A methionine sits at the start of a helix on this target, a response regulator from Bacteroidota. Together with valine and isoleucine side chains from a neighbouring helix, it makes a greasy patch, bordered by acidic residues and by a loop carrying a lysine, a proline and a phenylalanine.

The target sequence is: MANEDKKIFICDDDQGILDVLEIILESQGYMIFKEIDSTLLFNKLKEEKGDLLLLDLWMPVLSGHELINIIRKDPQTKKLPIIVLSASRNEKDMALNAGANQFISKPFDMDEIITSVEKIIK

The starting design is a 76-residue minibinder: RRSSSSSLSSAEKFAILRKFNADFRKLLADVRENGDEADAFEVLSKIFENSDVDSVIGQAIKRFMRRQFTDFIDAQ

The two are predicted to dock like this:
């Protein structure tokens, strides 16, 4: 399957998570856009049309839950697939109800990321 | 093109990560089965020491693994 034209945004306030997710997903052929600052993400999504967003929930200033709401309300981004990454399993139902398409618990495995992305982005 | 033999391809970065991940997965399995967190911190330290990767990529992987380990311990 050709992945080279698929664009994945990753938003997490941890640089290590961003860098490792980039390593994983670039190895699968995707084009990766990293954003450490949650307050900048939405404008970047409107500037560059993405095919998938991997989104952390616990971020300073603008949370992942708030971002999902913003994304789902805008016509340009409301259909964007969203995978949530979170250390708190208690937030799974809230994330899915806010409009996330999938939830992955931290710590995550490399194969779990690859499989989940492949399943949703096709 | 300038020779940047120290620059790593996506495949090379992934291979480095896979090696760390294999050791890390074994560590998590041992902690889950045996429950000895003190030994686990020592093993994690040895995974980092045995790595020849002092590059930016190696440091990113080590930071990531430390975060993943903390999340794992907190979830136990």
């Amino acid at each position: 399957m050709a992945n080279e034209d698929k664009k994945i945004f990753i938003c997490d306030d941890d640089q290590g998570i961003l860098d490792v997710l980039e390593i994983i997903l670039e190895s699968q052929g995707y084009m990766i856009f990293k954003e450490i600052d949650s307050t900048l993400l939405f404008n970047k999504l409107k500037e560059e049309k993405g095919d998938l967003l991997l989104l952390d929930l616990w971020m300073p200033v603008l949370s992942g839950h708030e971002l999902i709401n913003i994304i789902r309300k805008d016509p340009q981004t409301k259909k964007l697939p969203i995978i949530v990454l979170s250390a708190s399993r208690n937030e799974k139902d809230m994330a899915l109800n806010a409009g996330a398409n999938q939830f992955i618990s931290k710590p995550f495995d490399m194969d779990e990321i690859i499989t989940s992305v492949e399943k949703i982005i096709k | 093109r300038r020779s940047s033999s120290s620059s790593l391809s996506s495949a090379e970065k992934f291979a480095i990560l896979r090696k760390f991940n294999a050791d890390f997965r074994k560590l998590l399995a041992d902690v889950r089965e045996n429950g000895d967190e003190a030994d686990a911190f020592e093993v994690l330290s040895k995974i980092f020491e045995n790595s020849d990767v002092d590059s930016v990529i190696g440091q990113a992987i080590k930071r990531f693994m430390r975060r993943q380990f903390t999340d794992f311990i907190d979830a136990q």

All the structures here are computed, and every verdict on binding comes from a prediction rather than a measurement.

The binder meets the target with two helices. From helix 1, F14 and L17 cover that methionine, the target's M110, along with its I23 and I24, while the binder's R25 pairs with target D109. From helix 3, F64 lies against target G16, I17, V20 and F108, and Q68, D71 and F72 follow the target's loop from K106 to F108. Each mutant is built on the best design so far, which we will call the baseline, and compared with it.

Does L17N/N21Q/A60G/R67N reduce the binder's affinity for the target? Yes, predicted affinity falls sharply. In the baseline, L17 nestles among target V20, I23, I24 and M110, and R67 forms a salt bridge with target D14. The mutant has no reliable pose, so its contacts are unknown. A polar asparagine is plausibly a poor match for the greasy patch, and glycine may loosen helix 3, but the four effects cannot be separated.

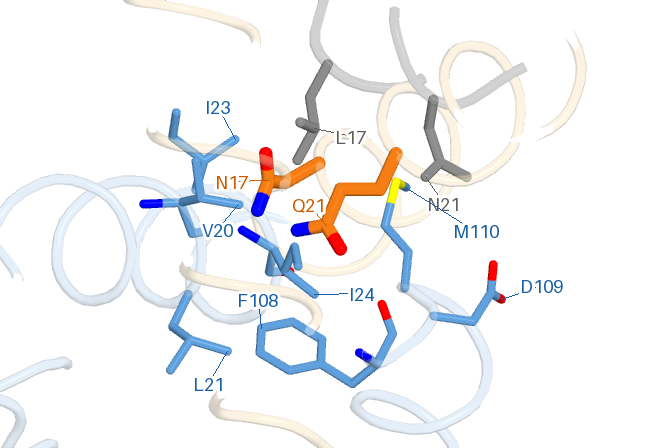
L17N and N21Q are laid onto the baseline's pose, with old side chains in gray, new ones in orange, and target residues including V20, I23, I24 and M110 in blue. Only one of the repeated predictions is pictured each time, with dashes for its possible hydrogen bonds; the text counts only contacts that most of the models share.

Will the target be bound less tightly after K13Q/F14W/R25L/F64Q? Yes, much less tightly, according to the prediction, and the binder can no longer be placed with confidence. Both F14 and F64 lay on hydrophobic surface; one becomes bulkier and the other polar. Leucine also cannot replace R25's salt bridge to target D109. Any of these could contribute.

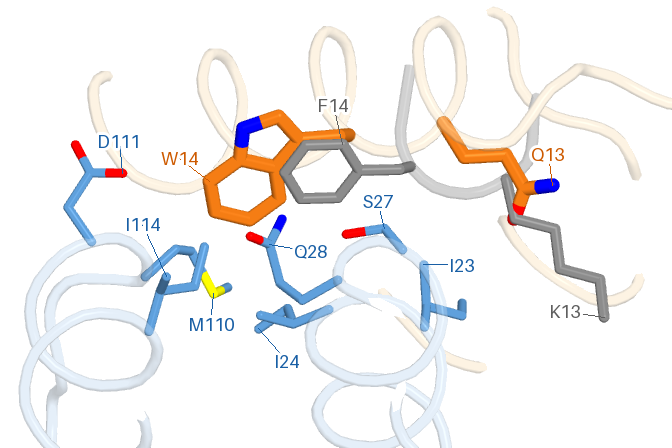
F14W and K13Q are shown with target I23, I24, S27 and M110.

Does the L17V/R18L/A60L/F64V mutant outperform the baseline at binding? No, it is predicted to underperform badly, and no convincing complex emerges. All four new residues are hydrophobic, so greasiness alone seems insufficient. Valine has a shorter reach than L17 or F64 and is less comfortable in a helix, while leucine may crowd the spot where the small A60 met target D19.

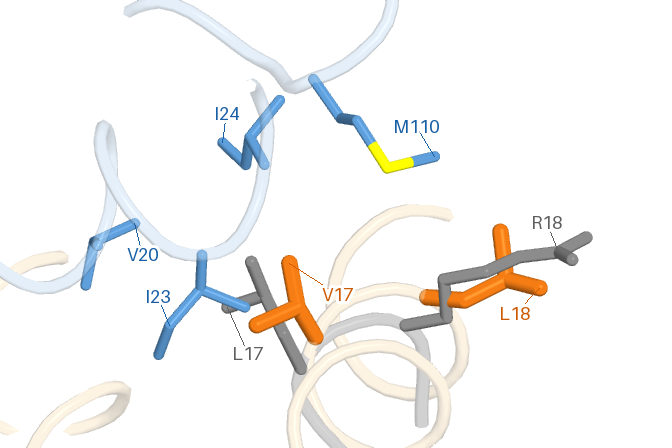
L17V and R18L appear alongside target V20, I23, I24 and M110.

Does R18W/A60M/F64Y/Q68D lower affinity? Yes, computed affinity drops a long way. With the pose uncertain, we can only reason from the old contacts. Q68 made a hydrogen bond to the backbone of target F108, and aspartate is shorter, negatively charged and unable to donate such a bond. Tyrosine, meanwhile, brings a hydroxyl into the largely nonpolar surroundings of F64. Neither suspect is tested alone.

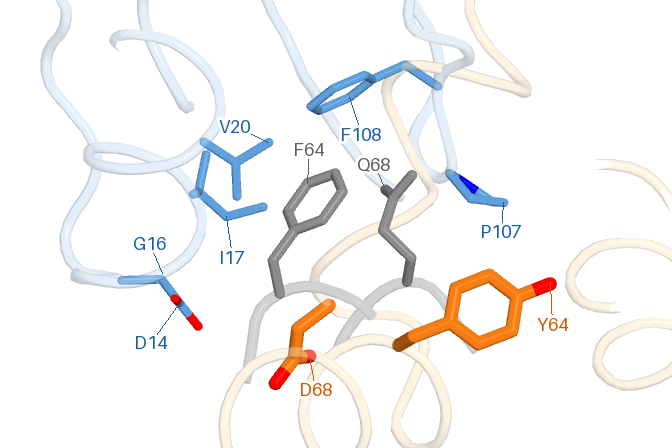
F64Y and Q68D are laid onto the baseline's pose, with target G16, I17, V20, P107 and F108.

Will the target be held less tightly after R18H/R25L/D71F/F72L? Yes, the modelled hold is far weaker. L25 gives up the salt bridge to target D109, and L72 only grazes target P107, where the phenylalanine had rested. H18, like the arginine before it, just brushes target M110. F71 actually broadens its reach, from target K106 to A87 and P107 as well. The losses at 25 and 72 may outweigh anything gained there.

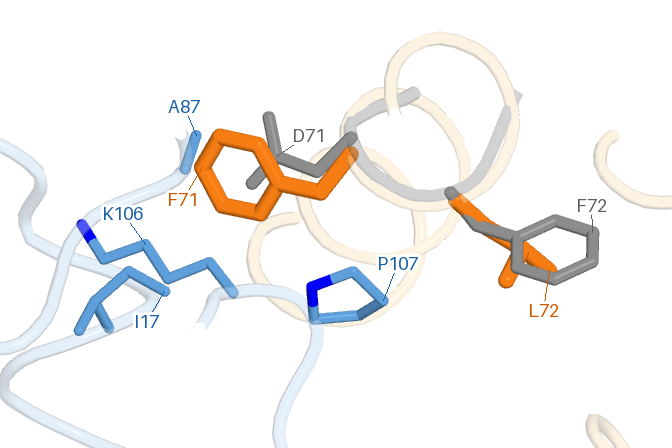
D71F and F72L are shown with target I17, A87, K106 and P107.

Does the D71I mutant bind better than the baseline? Yes, it is predicted to outperform, and D71I is carried forward. The aspartate lay against target K106 without forming a salt bridge. Isoleucine keeps that contact and adds target A87, suggesting that this spot suits a nonpolar group that can lie along the lysine's hydrocarbon stem. Nearby, the binder's Q68 now packs against target F108, and its R67 no longer sits close to the like charge of target K106.

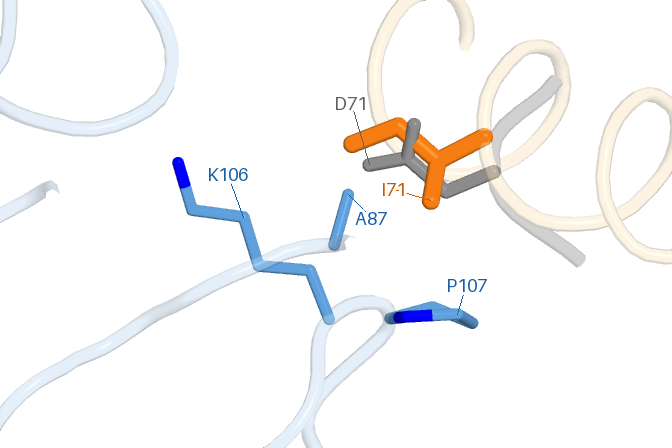
D71I is shown beside target A87, K106 and P107.

Does S10R/F14R/R18W/F72I reduce affinity for the target? Yes, predicted affinity decreases greatly. R10 gains a salt bridge with target E26, but R14 keeps only S27 from the phenylalanine's target partners, losing I24, M110 and I114. W18 hardly reaches target M110, I72 leaves target P107, and the binder's L17 and F64 each lose some packing. The new salt bridge, even with fresh contacts from the binder's R25 and L28, apparently cannot pay for a disrupted hydrophobic centre.

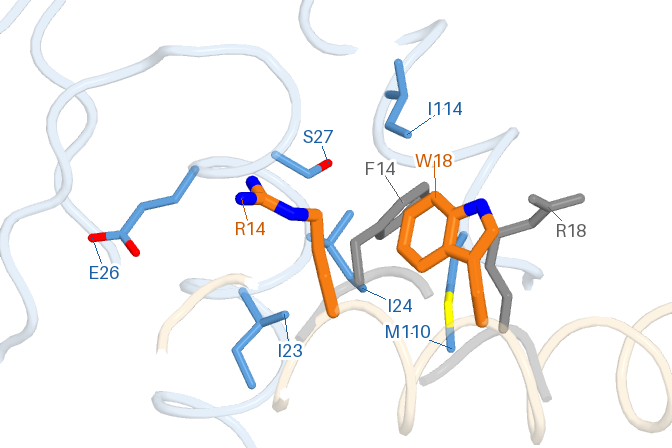
F14R and R18W appear with target I23, I24, S27, M110 and I114.

Will the target be bound less tightly after A11K? No, about equally tightly in the prediction, so the baseline stays. Neither alanine nor lysine makes lasting contact with the target here, which probably explains the indifference.

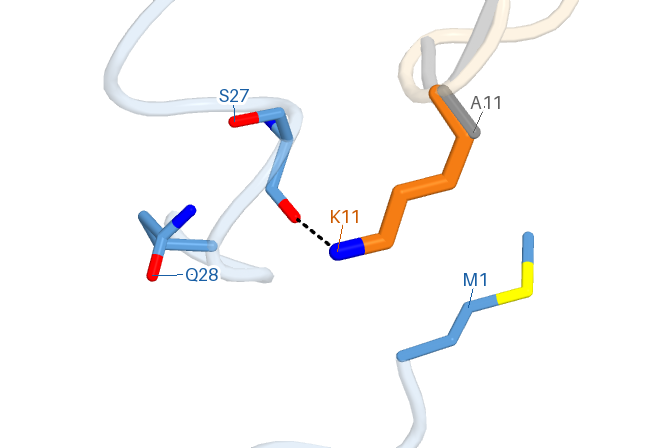
A11K is shown with target M1, S27 and Q28.

Does the K13R/F14W/I61H/F64W mutant outperform the baseline? No, it is expected to bind far more weakly, and its position on the target is unresolved. F14 and F64 both lay directly against the target, and tryptophan may simply be too large at one or both sites. Histidine also adds polarity where I61 skimmed target V20.

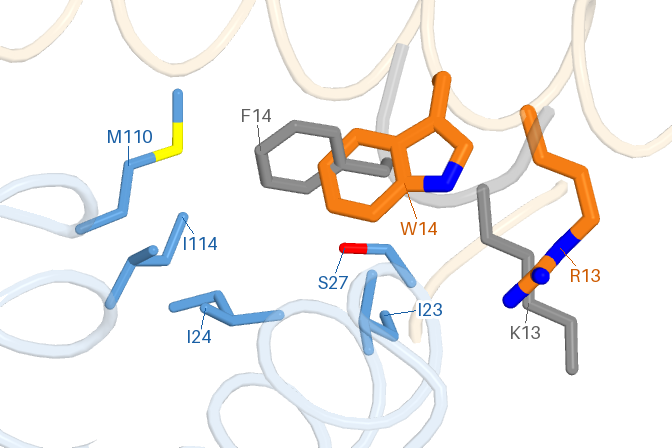
F14W and K13R are laid onto the baseline's pose, near target I23, I24, S27, M110 and I114.

Does K13Y/F14M/L28I/F64Y cost the binder affinity? Yes, the computed loss is large. There is no trustworthy pose to inspect. In the baseline, K13 leans on target I23, F14 covers the patch around target M110, and L28 lightly touches target P107. The recurring feature is the replacement of F64, which has accompanied an uncertain pose each time, though always alongside other substitutions.

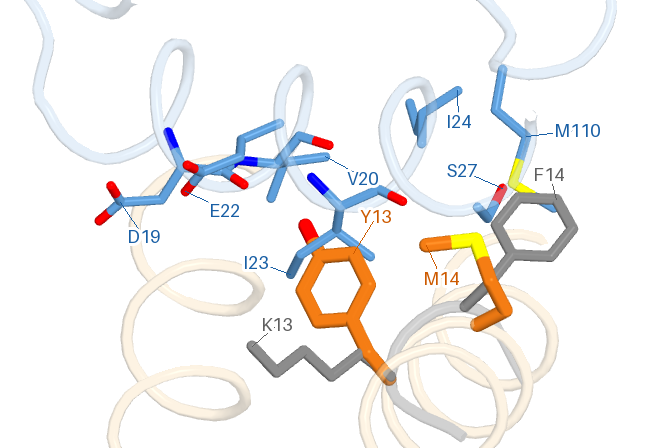
F14M and K13Y are laid onto the baseline's pose, with target residues including I23, I24, S27 and M110.

Will S10P loosen the binder's grip? No, the predicted grip is about the same, and the baseline keeps its serine. Proline rests against target E26 just as serine did. It often breaks helices, but this position is near the start of helix 1, where its rigid ring is usually easier to accommodate.

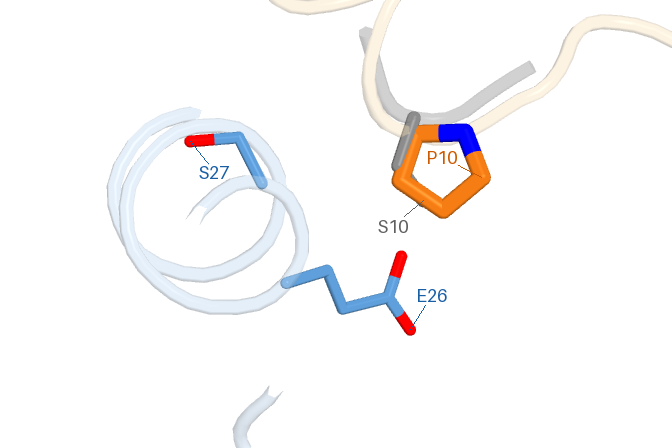
S10P is shown next to target E26 and S27.

Does the K13N mutant beat the baseline at binding? No, it underperforms in the prediction. Asparagine still meets target I23, while the binder's S10 slips away from target E26. Lysine's long stem may cover the isoleucine better, and lysine is the better helix former, but the contacts alone do not settle the cause.

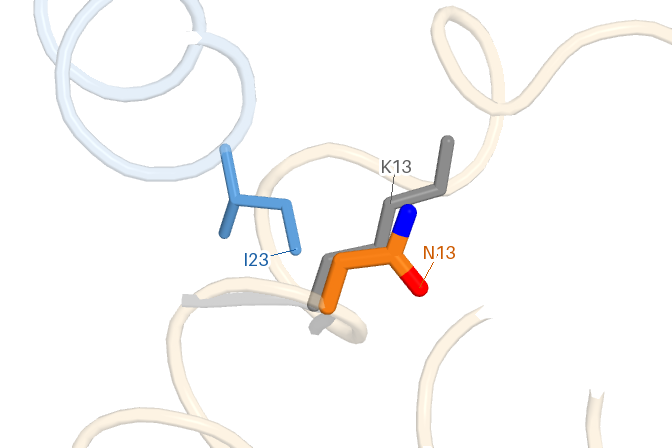
K13N is shown with target I23.

Does F14M reduce the binder's affinity? No, predicted affinity seems steady, and the baseline is unchanged. Methionine preserves the packing against target I24, S27 and M110, though it loses I114. An aromatic ring therefore looks optional here, and F14M alone is unlikely to explain the earlier collapse of K13Y/F14M/L28I/F64Y. The contact between the binder's S10 and target E26 disappears too, at no evident cost, making it a weak explanation for the K13N result.

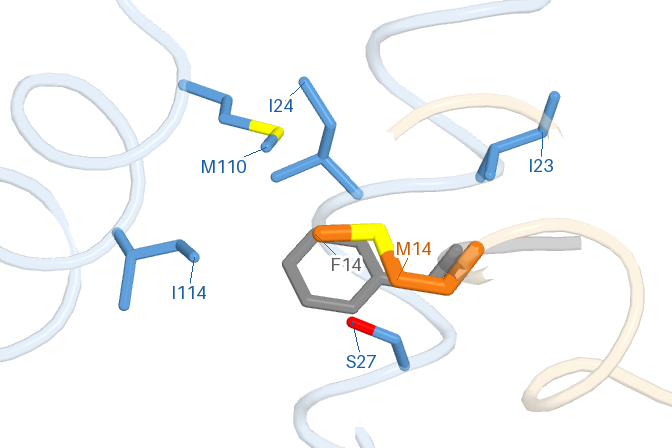
F14M appears among target I23, I24, S27, M110 and I114.

Will the target be bound less tightly after F14V? Yes, modelled binding is weaker. Valine only skims target I23, S27 and M110, and misses I24 and I114 altogether. The effect spreads along helix 1: L17 loses target I23, and N21 trades its packing on target M110 for a hydrogen bond to D109. Set beside methionine, this suggests that position 14 needs a hydrophobic side chain long enough to reach the patch.

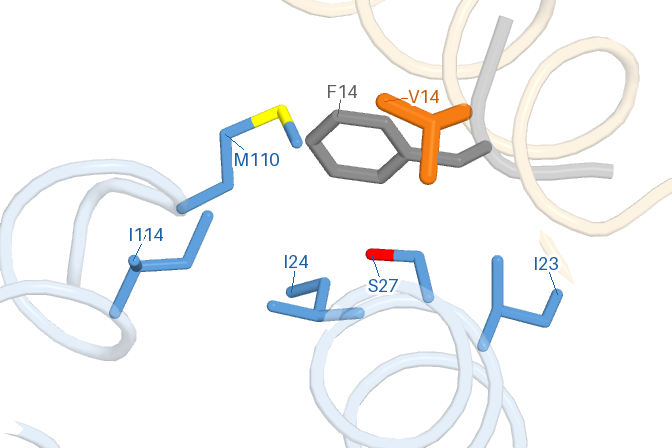
F14V is shown with target I23, I24, S27, M110 and I114.

Does the L17A mutant outperform the baseline? No, it is predicted to bind less well. Leucine spanned target V20, I23, I24 and M110, whereas alanine reaches only M110. The binder's R18 also loses that methionine, although its I57 picks up target I23. The likely problem is a gap left in the middle of the hydrophobic interface.

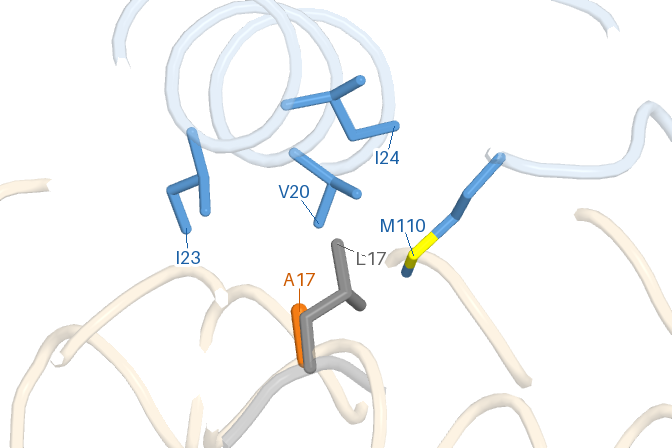
L17A is shown facing target V20, I23, I24 and M110.

Does A11K/N34T/D74A/A75Q reduce affinity? No, predicted affinity increases, and all four substitutions join the baseline. A75 had no steady contact with the target, but glutamine is long enough to form hydrogen bonds to the backbone of target A87 and K106. Positions 11, 34 and 74 make no lasting target contact before or after, and A11K alone made little difference. Q75 is thus the most visible explanation, but it is not isolated. Removing D74's negative charge near an acidic target, or steadying helix 3 with alanine, could also help.

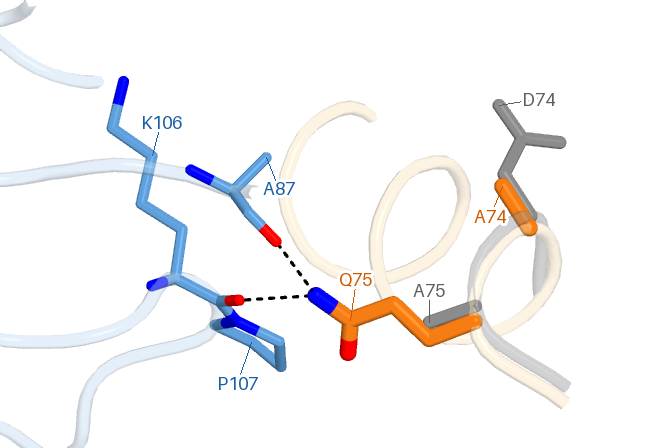
A75Q and D74A appear with target A87, K106 and P107.

Will the target be held less tightly after R67K? No, it is expected to be held about equally tightly, so arginine stays. Lysine keeps the packing against target D14 and I17 but loses the salt bridge to D14. That particular charge pair seems to add little, at least while a long, positive side chain fills the space.

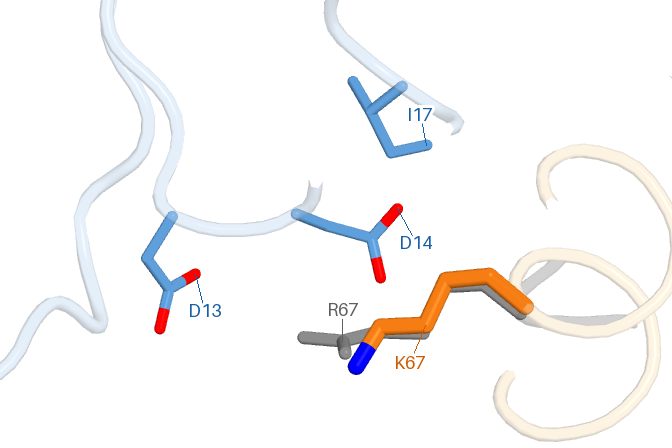
R67K is shown with target D13, D14 and I17.

The best design overall carries A11K/N34T/D71I/D74A/A75Q. It is predicted to bind far better than the starting design, and its interface is modelled with confidence.

Its sequence is: RRSSSSSLSSKEKFAILRKFNADFRKLLADVRETGDEADAFEVLSKIFENSDVDSVIGQAIKRFMRRQFTIFIAQQ

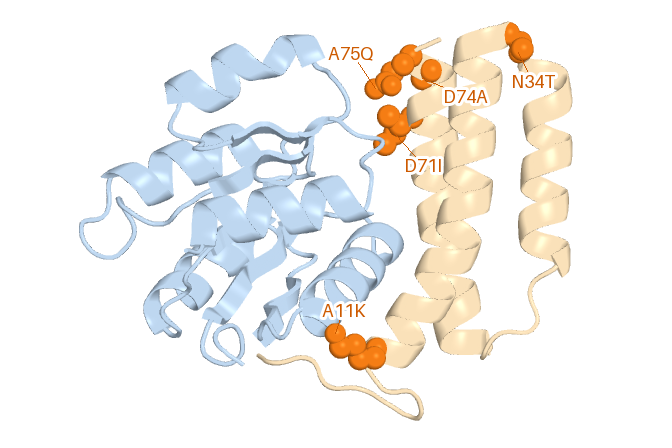
The whole final complex is shown with the target in pale blue, the binder in pale orange, and side chains that differ from the start as orange spheres.

What the predictions favor for this target is, first, a hydrophobic centre with side chains of suitable size. Binder position 14 needs reach toward target I24 and M110, which phenylalanine or methionine supplies and valine does not. Position 17 favors leucine over alanine for spanning the same patch. Phenylalanine is the safest choice at 64, over target G16, I17, V20 and F108, although the evidence there comes only from combined substitutions.

Along the target's loops, the predictions favor isoleucine over aspartate at binder position 71, against target A87 and K106. The best design also has glutamines at 68 and 75 bonding to the target's backbone, F72 on target P107, and R25 pairing with target D109 and D111, none of them tested singly. At the rim, position 13 prefers lysine to asparagine, while 10, 11 and 67 tolerate the single substitutions tried. Avoid shortening the central side chains, be wary of making them polar or much bulkier, and do not count on a salt bridge at the edge to make up for lost packing in the middle.